The target is a SUKH-3 domain containing protein from Streptomycetaceae.

Target sequence: MTREGRALPDGWTVDRLRAHSGDTRAVALCPDRLVYVEDGSGGDPEPLHPSYVLAFGELCLVDHDGEWYMGSLRDDGSVACWASYGSDLAEAIRSL

Starting antibody Fv, with heavy (HC) and light (LC) chains each numbered sequentially: VH: QVQLVESGGGLIQPGGSLRLSCAVSGFPLFRGNDTWVRQAPGKGLEWVSVIKLMGKMYYADSVVGRFTISRDNSKNTLYLQMNSLRAEDTAVYYCASYAPTKGGDGKPAYWGQGTLVTVSS VL: DIQMTQSPSTLSASVGDRVTITCRASQSIDDELAWYQQKPGKAPKLLIYDASNLASGVPSRFSGSGSGTEFTLTISSLQPDDFATYYCQQEHESYKWTFGQGTKVDIK

Here is the predicted structure of the unmutated complex.
Amino acid sequence: MTREGRALPDGWTVDRLRAHSGDTRAVALCPDRLVYVEDGSGGDPEPLHPSYVLAFGELCLVDHDGEWYMGSLRDDGSVACWASYGSDLAEAIRSL
Amino acid sequence: QVQLVESGGGLIQPGGSLRLSCAVSGFPLFRGNDTWVRQAPGKGLEWVSVIKLMGKMYYADSVVGRFTISRDNSKNTLYLQMNSLRAEDTAVYYCASYAPTKGGDGKPAYWGQGTLVTVSS
Amino acid sequence: DIQMTQSPSTLSASVGDRVTITCRASQSIDDELAWYQQKPGKAPKLLIYDASNLASGVPSRFSGSGSGTEFTLTISSLQPDDFATYYCQQEHESYKWTFGQGTKVDIK
């Protein structure tokens, strides 16, 4: 994957992300970053290893085990996930 | 514990304006689809407006162009600016917030207790 | 727009009765339907989401079923606390809710 062609799911382009979300900031980010599920109990968070990290401003969609998780892009570049939407990316974007 | 508390209702003449507020604690509004629903006296529930996670705003046909939804994330407060009020806008106005849950536990729906708006001469 | 039609509009029942309320959608909404209970002067309370899943704290006498265009809320043995108005609501459209007109359950 070149820097110009950051990983996107099959059938998706940055232009499609922007059109579908209505967010001109939409972008694919490098998935080699800390991504985890928030633990409301204060325990150690479980890391995820996504193939894709899609950003819509402060909001991110990341894949894990065939599902799309919603998270917040933090100032340190990590993604803290707090919801899931299922397997359909178009539906997940429409829920934003 | 999540709480939603509406305020700003009252008696207003047709053509007037009111701003409703919904103060929220225990749940960050920016993680929810924040919604206004109204109920005219003795009638059913009617969706009014939503502001979604990314800030996109939608309105019922009956209020579009007259009502404006907004939220202030620093105050964790949802607003409904109502202009050009009509008698048919008389209702109890509820705020509600819907958030996806981790792991597919459904959509929790948090509701306030409502604030009454009466539009009458 | 997806229209939701409830039946009946009102019903009278006694404590202990089995109560059934139906909701029909104008087009398929898969299983994306919620049921709410509302008592006078109170906000609606979520009972069922995604057609059949009980919300937290809701008694097991409430159940939901259906998919596509036809949905049912059942109260297996009506209790005094269950006299209220019930609404269905489609969840299929991500930004536009549509409610049924409501079903009032009164004491017989």
């Amino acid at each position: 994957m070149t820097r110009e062609g950051r990983a996107l799911p099959d059938g998706w382009t940055v232009d499609r992300l922007r059109a579908h979300s209505g967010d001109t900031r939409a972008v694919a980010l490098c998935p080699d970053r800390l991504v985890y599920v928030e633990d409301g109990s204060g325990g150690d968070p479980e890391p995820l290893h996504p193939s894709y990290v899609l950003a819509f401003g402060e909001l991110c969609l990341v894949d894990h085990d065939g599902e799309w998780y919603m998270g917040s892009l933090r100032d340190d570049g990590s993604v803290a996930c707090w919801a899931s939407y299922g397997s359909d990316l178009a539906e997940a974007i429409r829920s934003l | 514990q999540v709480q939603l508390v509406e305020s700003g209702g009252g008696l207003i003449q047709p053509g007037g304006s009111l701003r409703l507020s919904c103060a929220v604690s225990g749940f960050p509004l920016f993680r929810g689809n924040d919604t206004w629903v109204r109920q005219a006296p003795g009638k059913g529930l009617e969706w009014v407006s939503v502001i979604k996670l990314m800030g996109k705003m939608y309105y019922a046909d009956s209020v579009v162009g007259r009502f404006t939804i907004s939220r202030d994330n620093s105050k964790n407060t949802l607003y409904l600016q109502m202009n050009s009020l009509r008698a048919e806008d008389t209702a109890v106005y509820y705020c509600a917030s819907y958030a996806p849950t981790k792991g597919g536990d459904g959509k929790p729906a948090y509701w306030g207790q409502g604030t009454l708006v009466t539009v009458s001469s | 727009d997806i229209q939701m039609t409830q039946s009946p509009s009102t019903l009278s029942a006694s404590v202990g009765d089995r109560v059934t309320i139906t909701c029909r959608a104008s087009q398929s909404i898969d299983d994306e339907l919620a049921w709410y209970q509302q008592k006078p002067g109170k906000a609606p309370k979520l009972l069922i989401y995604d057609a059949s899943n009980l919300a937290s704290g809701v008694p097991s006498r409430f159940s939901g079923s259906g998919s596509g265009t036809e949905f049912t809320l059942t109260i297996s043995s009506l209790q005094p606390d269950d006299f209220a108005t019930y609404y269905c609501q489609q969840e299929h459209e991500s930004y536009k809710w549509t409610f049924g007109q409501g079903t009032k359950v009164d004491i017989k």

All structures here are computed, and every gain, loss or tie in binding is a prediction rather than a measurement.

## Round 1: HC N33P/K52R/M54N

HC Asn33 grazes target Ser95. In CDR-H2, Lys52 hydrogen-bonds to the backbone of target Arg94 and rests against Leu96, while Met54 touches target Ser21, Leu59 and Leu96. What does N33P/K52R/M54N do?

Result: The variant is predicted to bind more weakly, and the starting design remains the baseline. No reliable pose emerges. Losing methionine's nonpolar contacts could matter, but the three swaps cannot be separated.

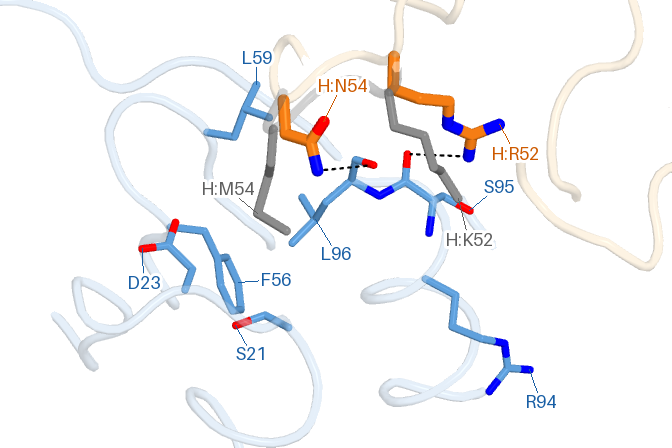
HC M54N and K52R near target Ser21, Leu59, Arg94 and Leu96, with old side chains gray, new ones orange and target residues blue. Throughout, dashed lines are the polar contacts of just the one model drawn; the text goes by what most predictions agree on, which may be fewer bonds.

## Round 2: HC L29I/K102L/G103F

HC Leu29 in CDR-H1, and Lys102 and Gly103 in CDR-H3, make no lasting contact with the target. How does L29I/K102L/G103F fare?

Result: This is a better predicted binder, and all three swaps enter the baseline. HC Leu102 settles against target Val37, Tyr69 and Cys81 through Ser84, Phe103 meets target Val37, and Ile29 stays clear. Covering this largely nonpolar strand surface probably helps, though no single swap can take the credit.

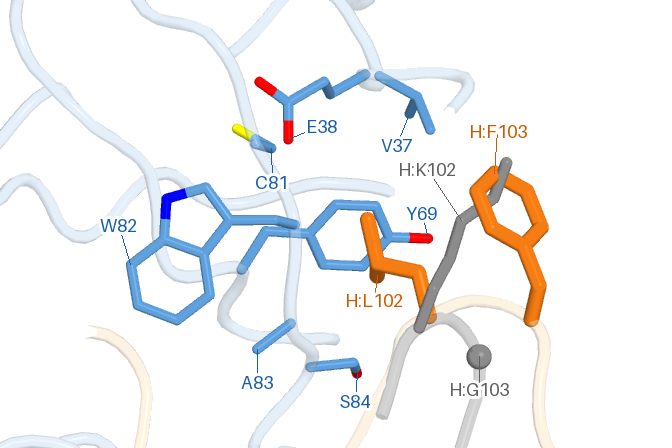
HC K102L and G103F with target Val37, Tyr69, Trp82 and Ala83.

## Round 3: HC R31E

HC Arg31, in CDR-H1, forms a salt bridge with target Glu38 and lies against Trp82. What happens when R31E reverses its charge?

Result: The swap is predicted to impair binding severely and is dropped. The complex has no dependable pose. Glutamate would put like charges together where a salt bridge stood, a likely source of the loss.

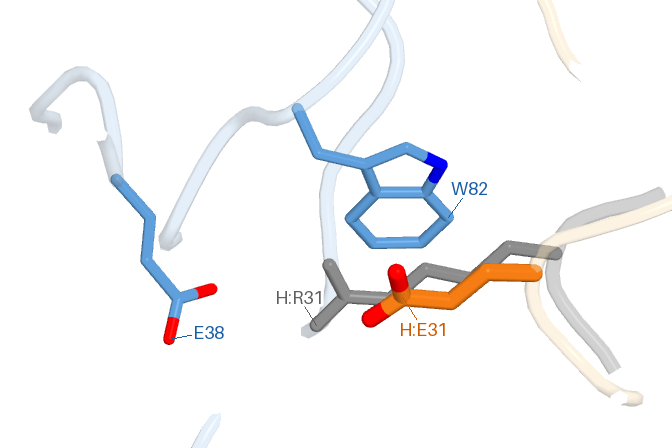
HC R31E with target Glu38 and Trp82.

## Round 4: HC L53E

HC Leu53, in CDR-H2, leans on Leu96 at the end of the target chain. How does L53E change things?

Result: The design is predicted to bind much more weakly, so leucine stays. HC Glu53 reaches target Met70 and hydrogen-bonds to Tyr85. However, HC Lys52 shifts its backbone partner from target Arg94 to Ser95, and LC Glu32 loses a salt bridge to that arginine. The new bond apparently cannot repay these changes and the cost of placing a charge among nonpolar groups.

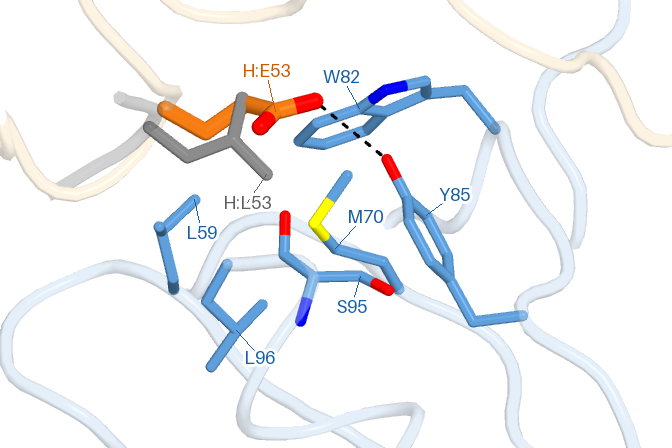
HC L53E with target Met70, Tyr85 and Leu96.

## Round 5: LC S94N

LC Ser94, in CDR-L3, only brushes target Arg94 in the baseline. Does S94N make a difference?

Result: Predicted binding is about the same, and serine is kept. LC Asn94 sits more fully against the arginine, but that extra contact seems to be worth little.

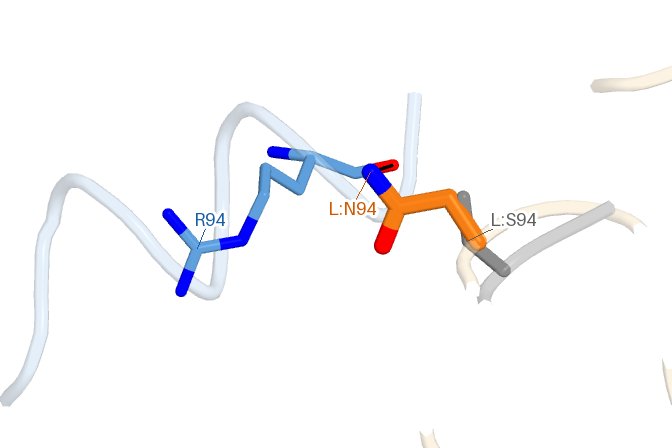
LC S94N with target Arg94.

## Round 6: HC L53A

HC Leu53 contacts target Leu96. What follows when L53A shortens it to a methyl group?

Result: A poorer predicted binder follows, and the baseline stands. HC Ala53 only skims target Leu59 and Leu96. HC Thr101 and Phe103 gain backbone hydrogen bonds with target Ser84, while HC Leu102 loses touch with it. Alanine is probably too small to replace leucine's nonpolar contact.

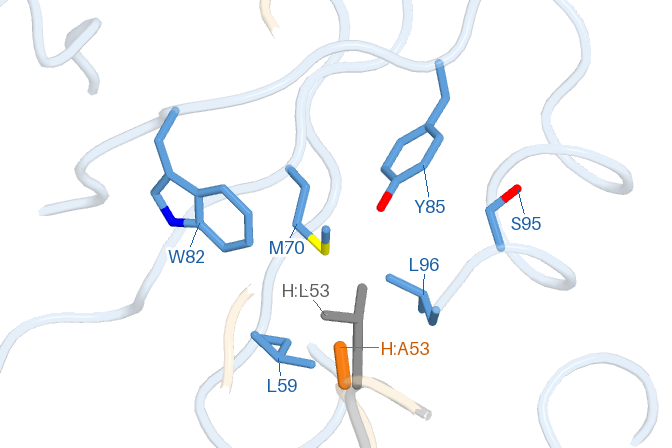
HC L53A with target Leu59 and Leu96.

## Round 7: HC R31V

HC Arg31 engages both Glu38 and Trp82 of the target. What is the effect of R31V, which brings a short, uncharged side chain?

Result: Valine is predicted to impair binding greatly and is discarded. Again no pose can be trusted. Since valine carries no charge, repulsion alone cannot explain the losses at this position. Arginine's positive charge and long reach are the likely assets.

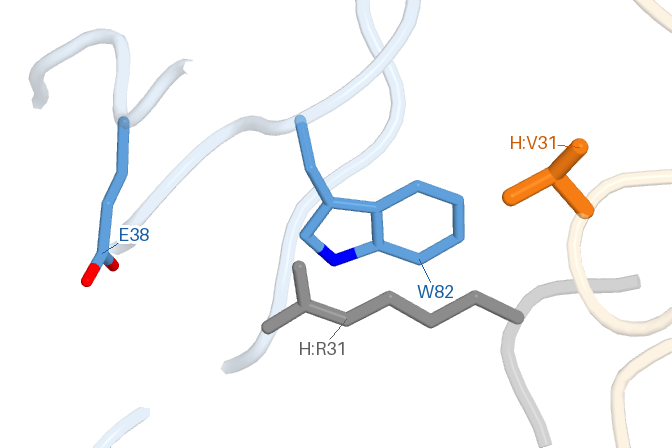
HC R31V with target Glu38 and Trp82.

## Round 8: HC K56Q

HC Lys56, in CDR-H2, hydrogen-bonds to the backbone of target Ser21, in a helix. How does the neutral amide of K56Q compare?

Result: The two are roughly level in predicted binding, so lysine remains. HC Gln56 makes the same bond, suggesting that the charge is dispensable. Other contacts shuffle without net benefit: HC Asn33 and Lys52 gain bonds to the backbone of target Ser95 and Leu96, and HC Phe103 takes over target Tyr69 from HC Leu102.

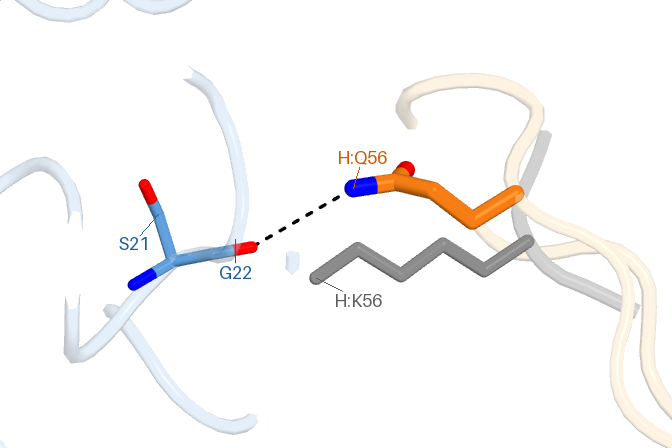
HC K56Q with target Ser21 and Gly22.

## Round 9: HC G106E

HC Gly106, in CDR-H3, has no regular partner on the target. What does G106E do?

Result: The variant is predicted to bind more tightly and becomes the baseline. HC Glu106 makes no steady contact either. Elsewhere, HC Thr101 and Phe103 gain backbone hydrogen bonds with target Ser84, and HC Leu53 reaches target Trp82. HC Leu102 and Phe103 give up side contacts with target Ser84 and Val37, respectively. Replacing a flexible glycine may steady the loop, but the contacts do not establish the cause.

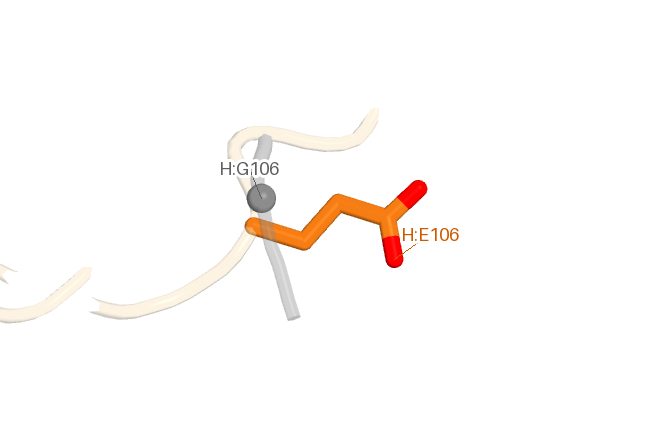
HC G106E, with the old binder laid onto the new pose and no target residue close enough to draw.

## Round 10: HC P100H

HC Pro100, in CDR-H3, nestles against target Met70 and Trp82. What comes of exchanging its ring in P100H?

Result: Histidine is predicted to improve binding and joins the baseline. HC His100 hydrogen-bonds to target Tyr85 and rests against both Tyr85 and Ser95. Its polar aromatic ring offers surface contact and a hydrogen bond together, which plausibly outweighs proline's contacts.

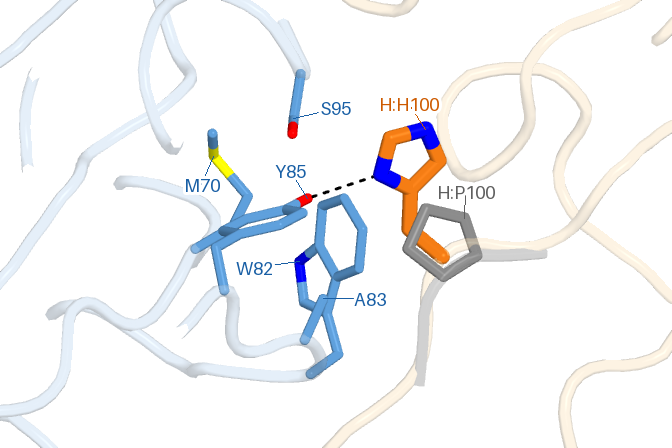
HC P100H with target Met70, Trp82, Tyr85 and Ser95.

## Round 11: HC L102G

HC Leu102 covers target Val37, Tyr69, Trp82 and Ala83. What happens when L102G removes the side chain?

Result: The design is predicted to bind more weakly, and leucine is retained. HC Gly102 makes a backbone hydrogen bond with target Ser84, and HC Phe103 moves onto target Val37, Tyr69 and Trp82. Meanwhile, HC His100 and Lys56 lose their hydrogen bonds, and HC Met54 leaves target Phe56. Phenylalanine seems to fill the vacancy only at a cost elsewhere.

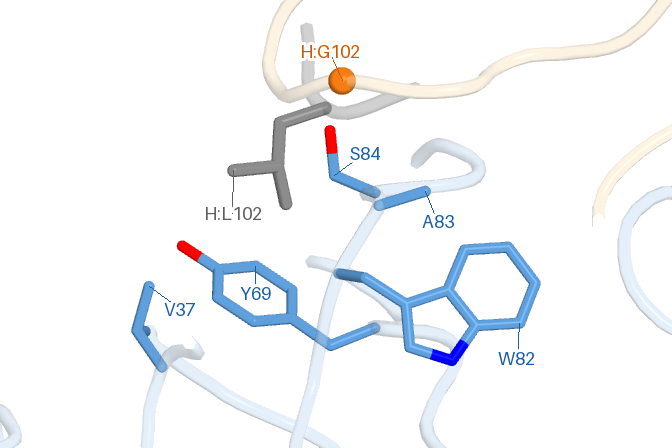
HC L102G with target Val37, Tyr69, Trp82 and Ser84.

## Round 12: HC L53E

HC Leu53 still touches target Leu96, but the baseline now includes G106E and P100H. How does L53E fare in this setting?

Result: It is again a far poorer predicted binder and is set aside. HC Glu53 touches target Met70, this time without bonding to Tyr85. HC Lys52 once more trades the backbone of target Arg94 for Ser95, and HC His100 loses contact with that serine. The repeat suggests that glutamate itself is a poor match here.

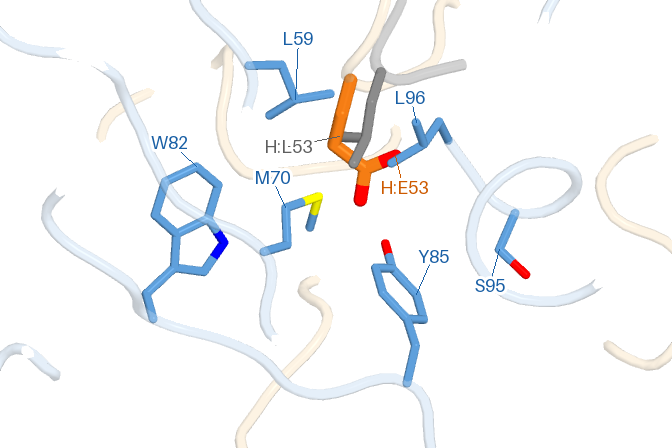
HC L53E with target Met70, Tyr85, Ser95 and Leu96.

## Round 13: HC L102H

HC Leu102 lies on the target patch formed by Val37, Tyr69, Trp82 and Ala83. What does the ring introduced by L102H do there?

Result: Histidine is predicted to impair binding sharply, leaving the baseline unchanged. HC His102 makes only glancing contact with target Ser84. HC Phe103 shifts to target Val37, Tyr69 and Cys81 and loses its backbone bond to Ser84. With the glycine result, this suggests that position 102 needs both bulk and nonpolar character.

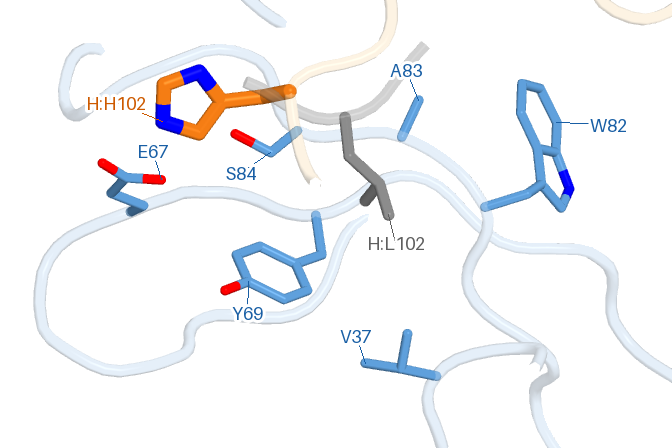
HC L102H with target Val37, Tyr69, Trp82 and Ser84.

## Round 14: HC K56Q

HC Lys56 still bonds to the backbone of target Ser21. What does K56Q do alongside G106E and P100H?

Result: Predicted binding is essentially unchanged, and the swap is not adopted. HC Gln56 now just grazes target Ser21, Gly22 and Leu96. Because the tie holds with or without the hydrogen bond, that bond probably contributes little.

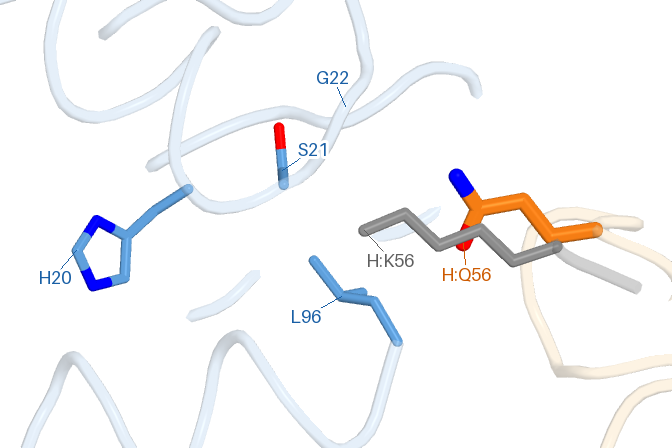
HC K56Q with target Ser21, Gly22 and Leu96.

## Round 15: HC L53R

HC Leu53 sits against target Leu96. How does the long, positive side chain of L53R compare?

Result: The variant is predicted to bind far more weakly, so the baseline holds. HC Arg53 touches target Met70 and hydrogen-bonds to Tyr85 and the Ser95 backbone. HC His100 loses its bond to target Tyr85 and its contact with Ser95, and HC Thr101 loses its bond to target Ser84. Arginine appears to compete for histidine's partners. Either charge costs more than alanine here, pointing to a nonpolar preference.

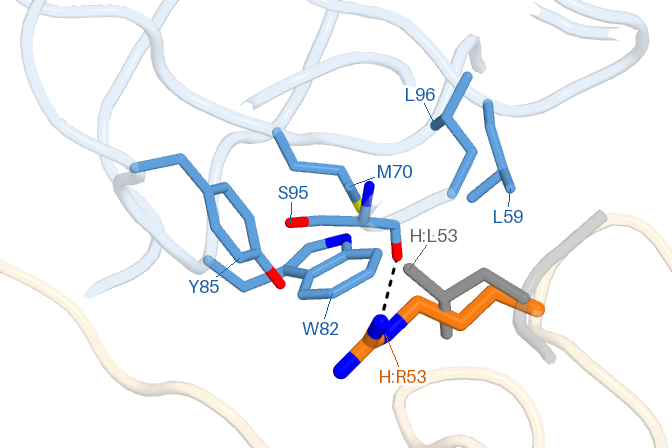
HC L53R with target Met70, Tyr85, Ser95 and Leu96.

## What the target wants

The best design carries HC L29I/P100H/K102L/G103F/G106E. It has a confidently modelled interface and is predicted to bind far more tightly than the start.

Final sequence: VH: QVQLVESGGGLIQPGGSLRLSCAVSGFPIFRGNDTWVRQAPGKGLEWVSVIKLMGKMYYADSVVGRFTISRDNSKNTLYLQMNSLRAEDTAVYYCASYAHTLFGDEKPAYWGQGTLVTVSS VL: DIQMTQSPSTLSASVGDRVTITCRASQSIDDELAWYQQKPGKAPKLLIYDASNLASGVPSRFSGSGSGTEFTLTISSLQPDDFATYYCQQEHESYKWTFGQGTKVDIK

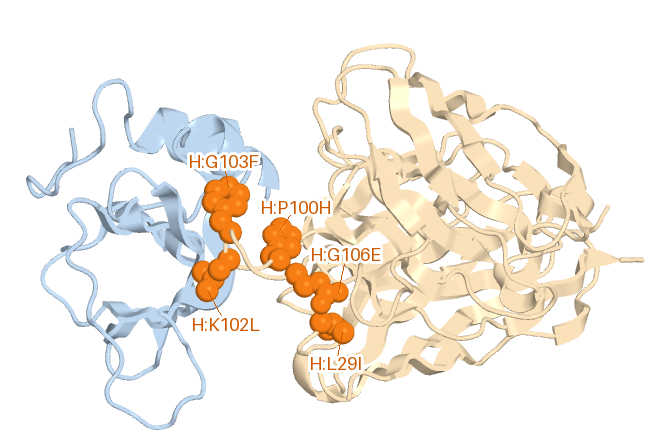
The whole final complex, with the target pale blue, the binder pale orange and side chains that differ from the start as orange spheres.

The predictions favor an interface carried by the heavy chain. They call for arginine at HC 31, pairing with target Glu38 beside Trp82, and a sizable nonpolar side chain such as leucine at HC 53, against target Leu96. The neighboring HC Lys52 and Met54 also contact that leucine, though neither was tested alone.

In CDR-H3, they favor histidine at 100, bonding to target Tyr85, and leucine at 102, covering target Val37, Tyr69, Trp82 and Ala83. HC Thr101 and Phe103 make backbone bonds with target Ser84, and the phenylalanine also lies against target Glu67, Tyr85 and Gly86. Glutamate is preferred to glycine at HC 106, apparently indirectly. HC 56 tolerates glutamine and LC 94 asparagine.

The predictions argue against replacing HC Arg31 with an acidic or short nonpolar residue, charging or shrinking HC 53, and putting glycine or histidine at HC 102. They also warn against new hydrogen bonds that come at the expense of nonpolar contact or a neighbor's bonds.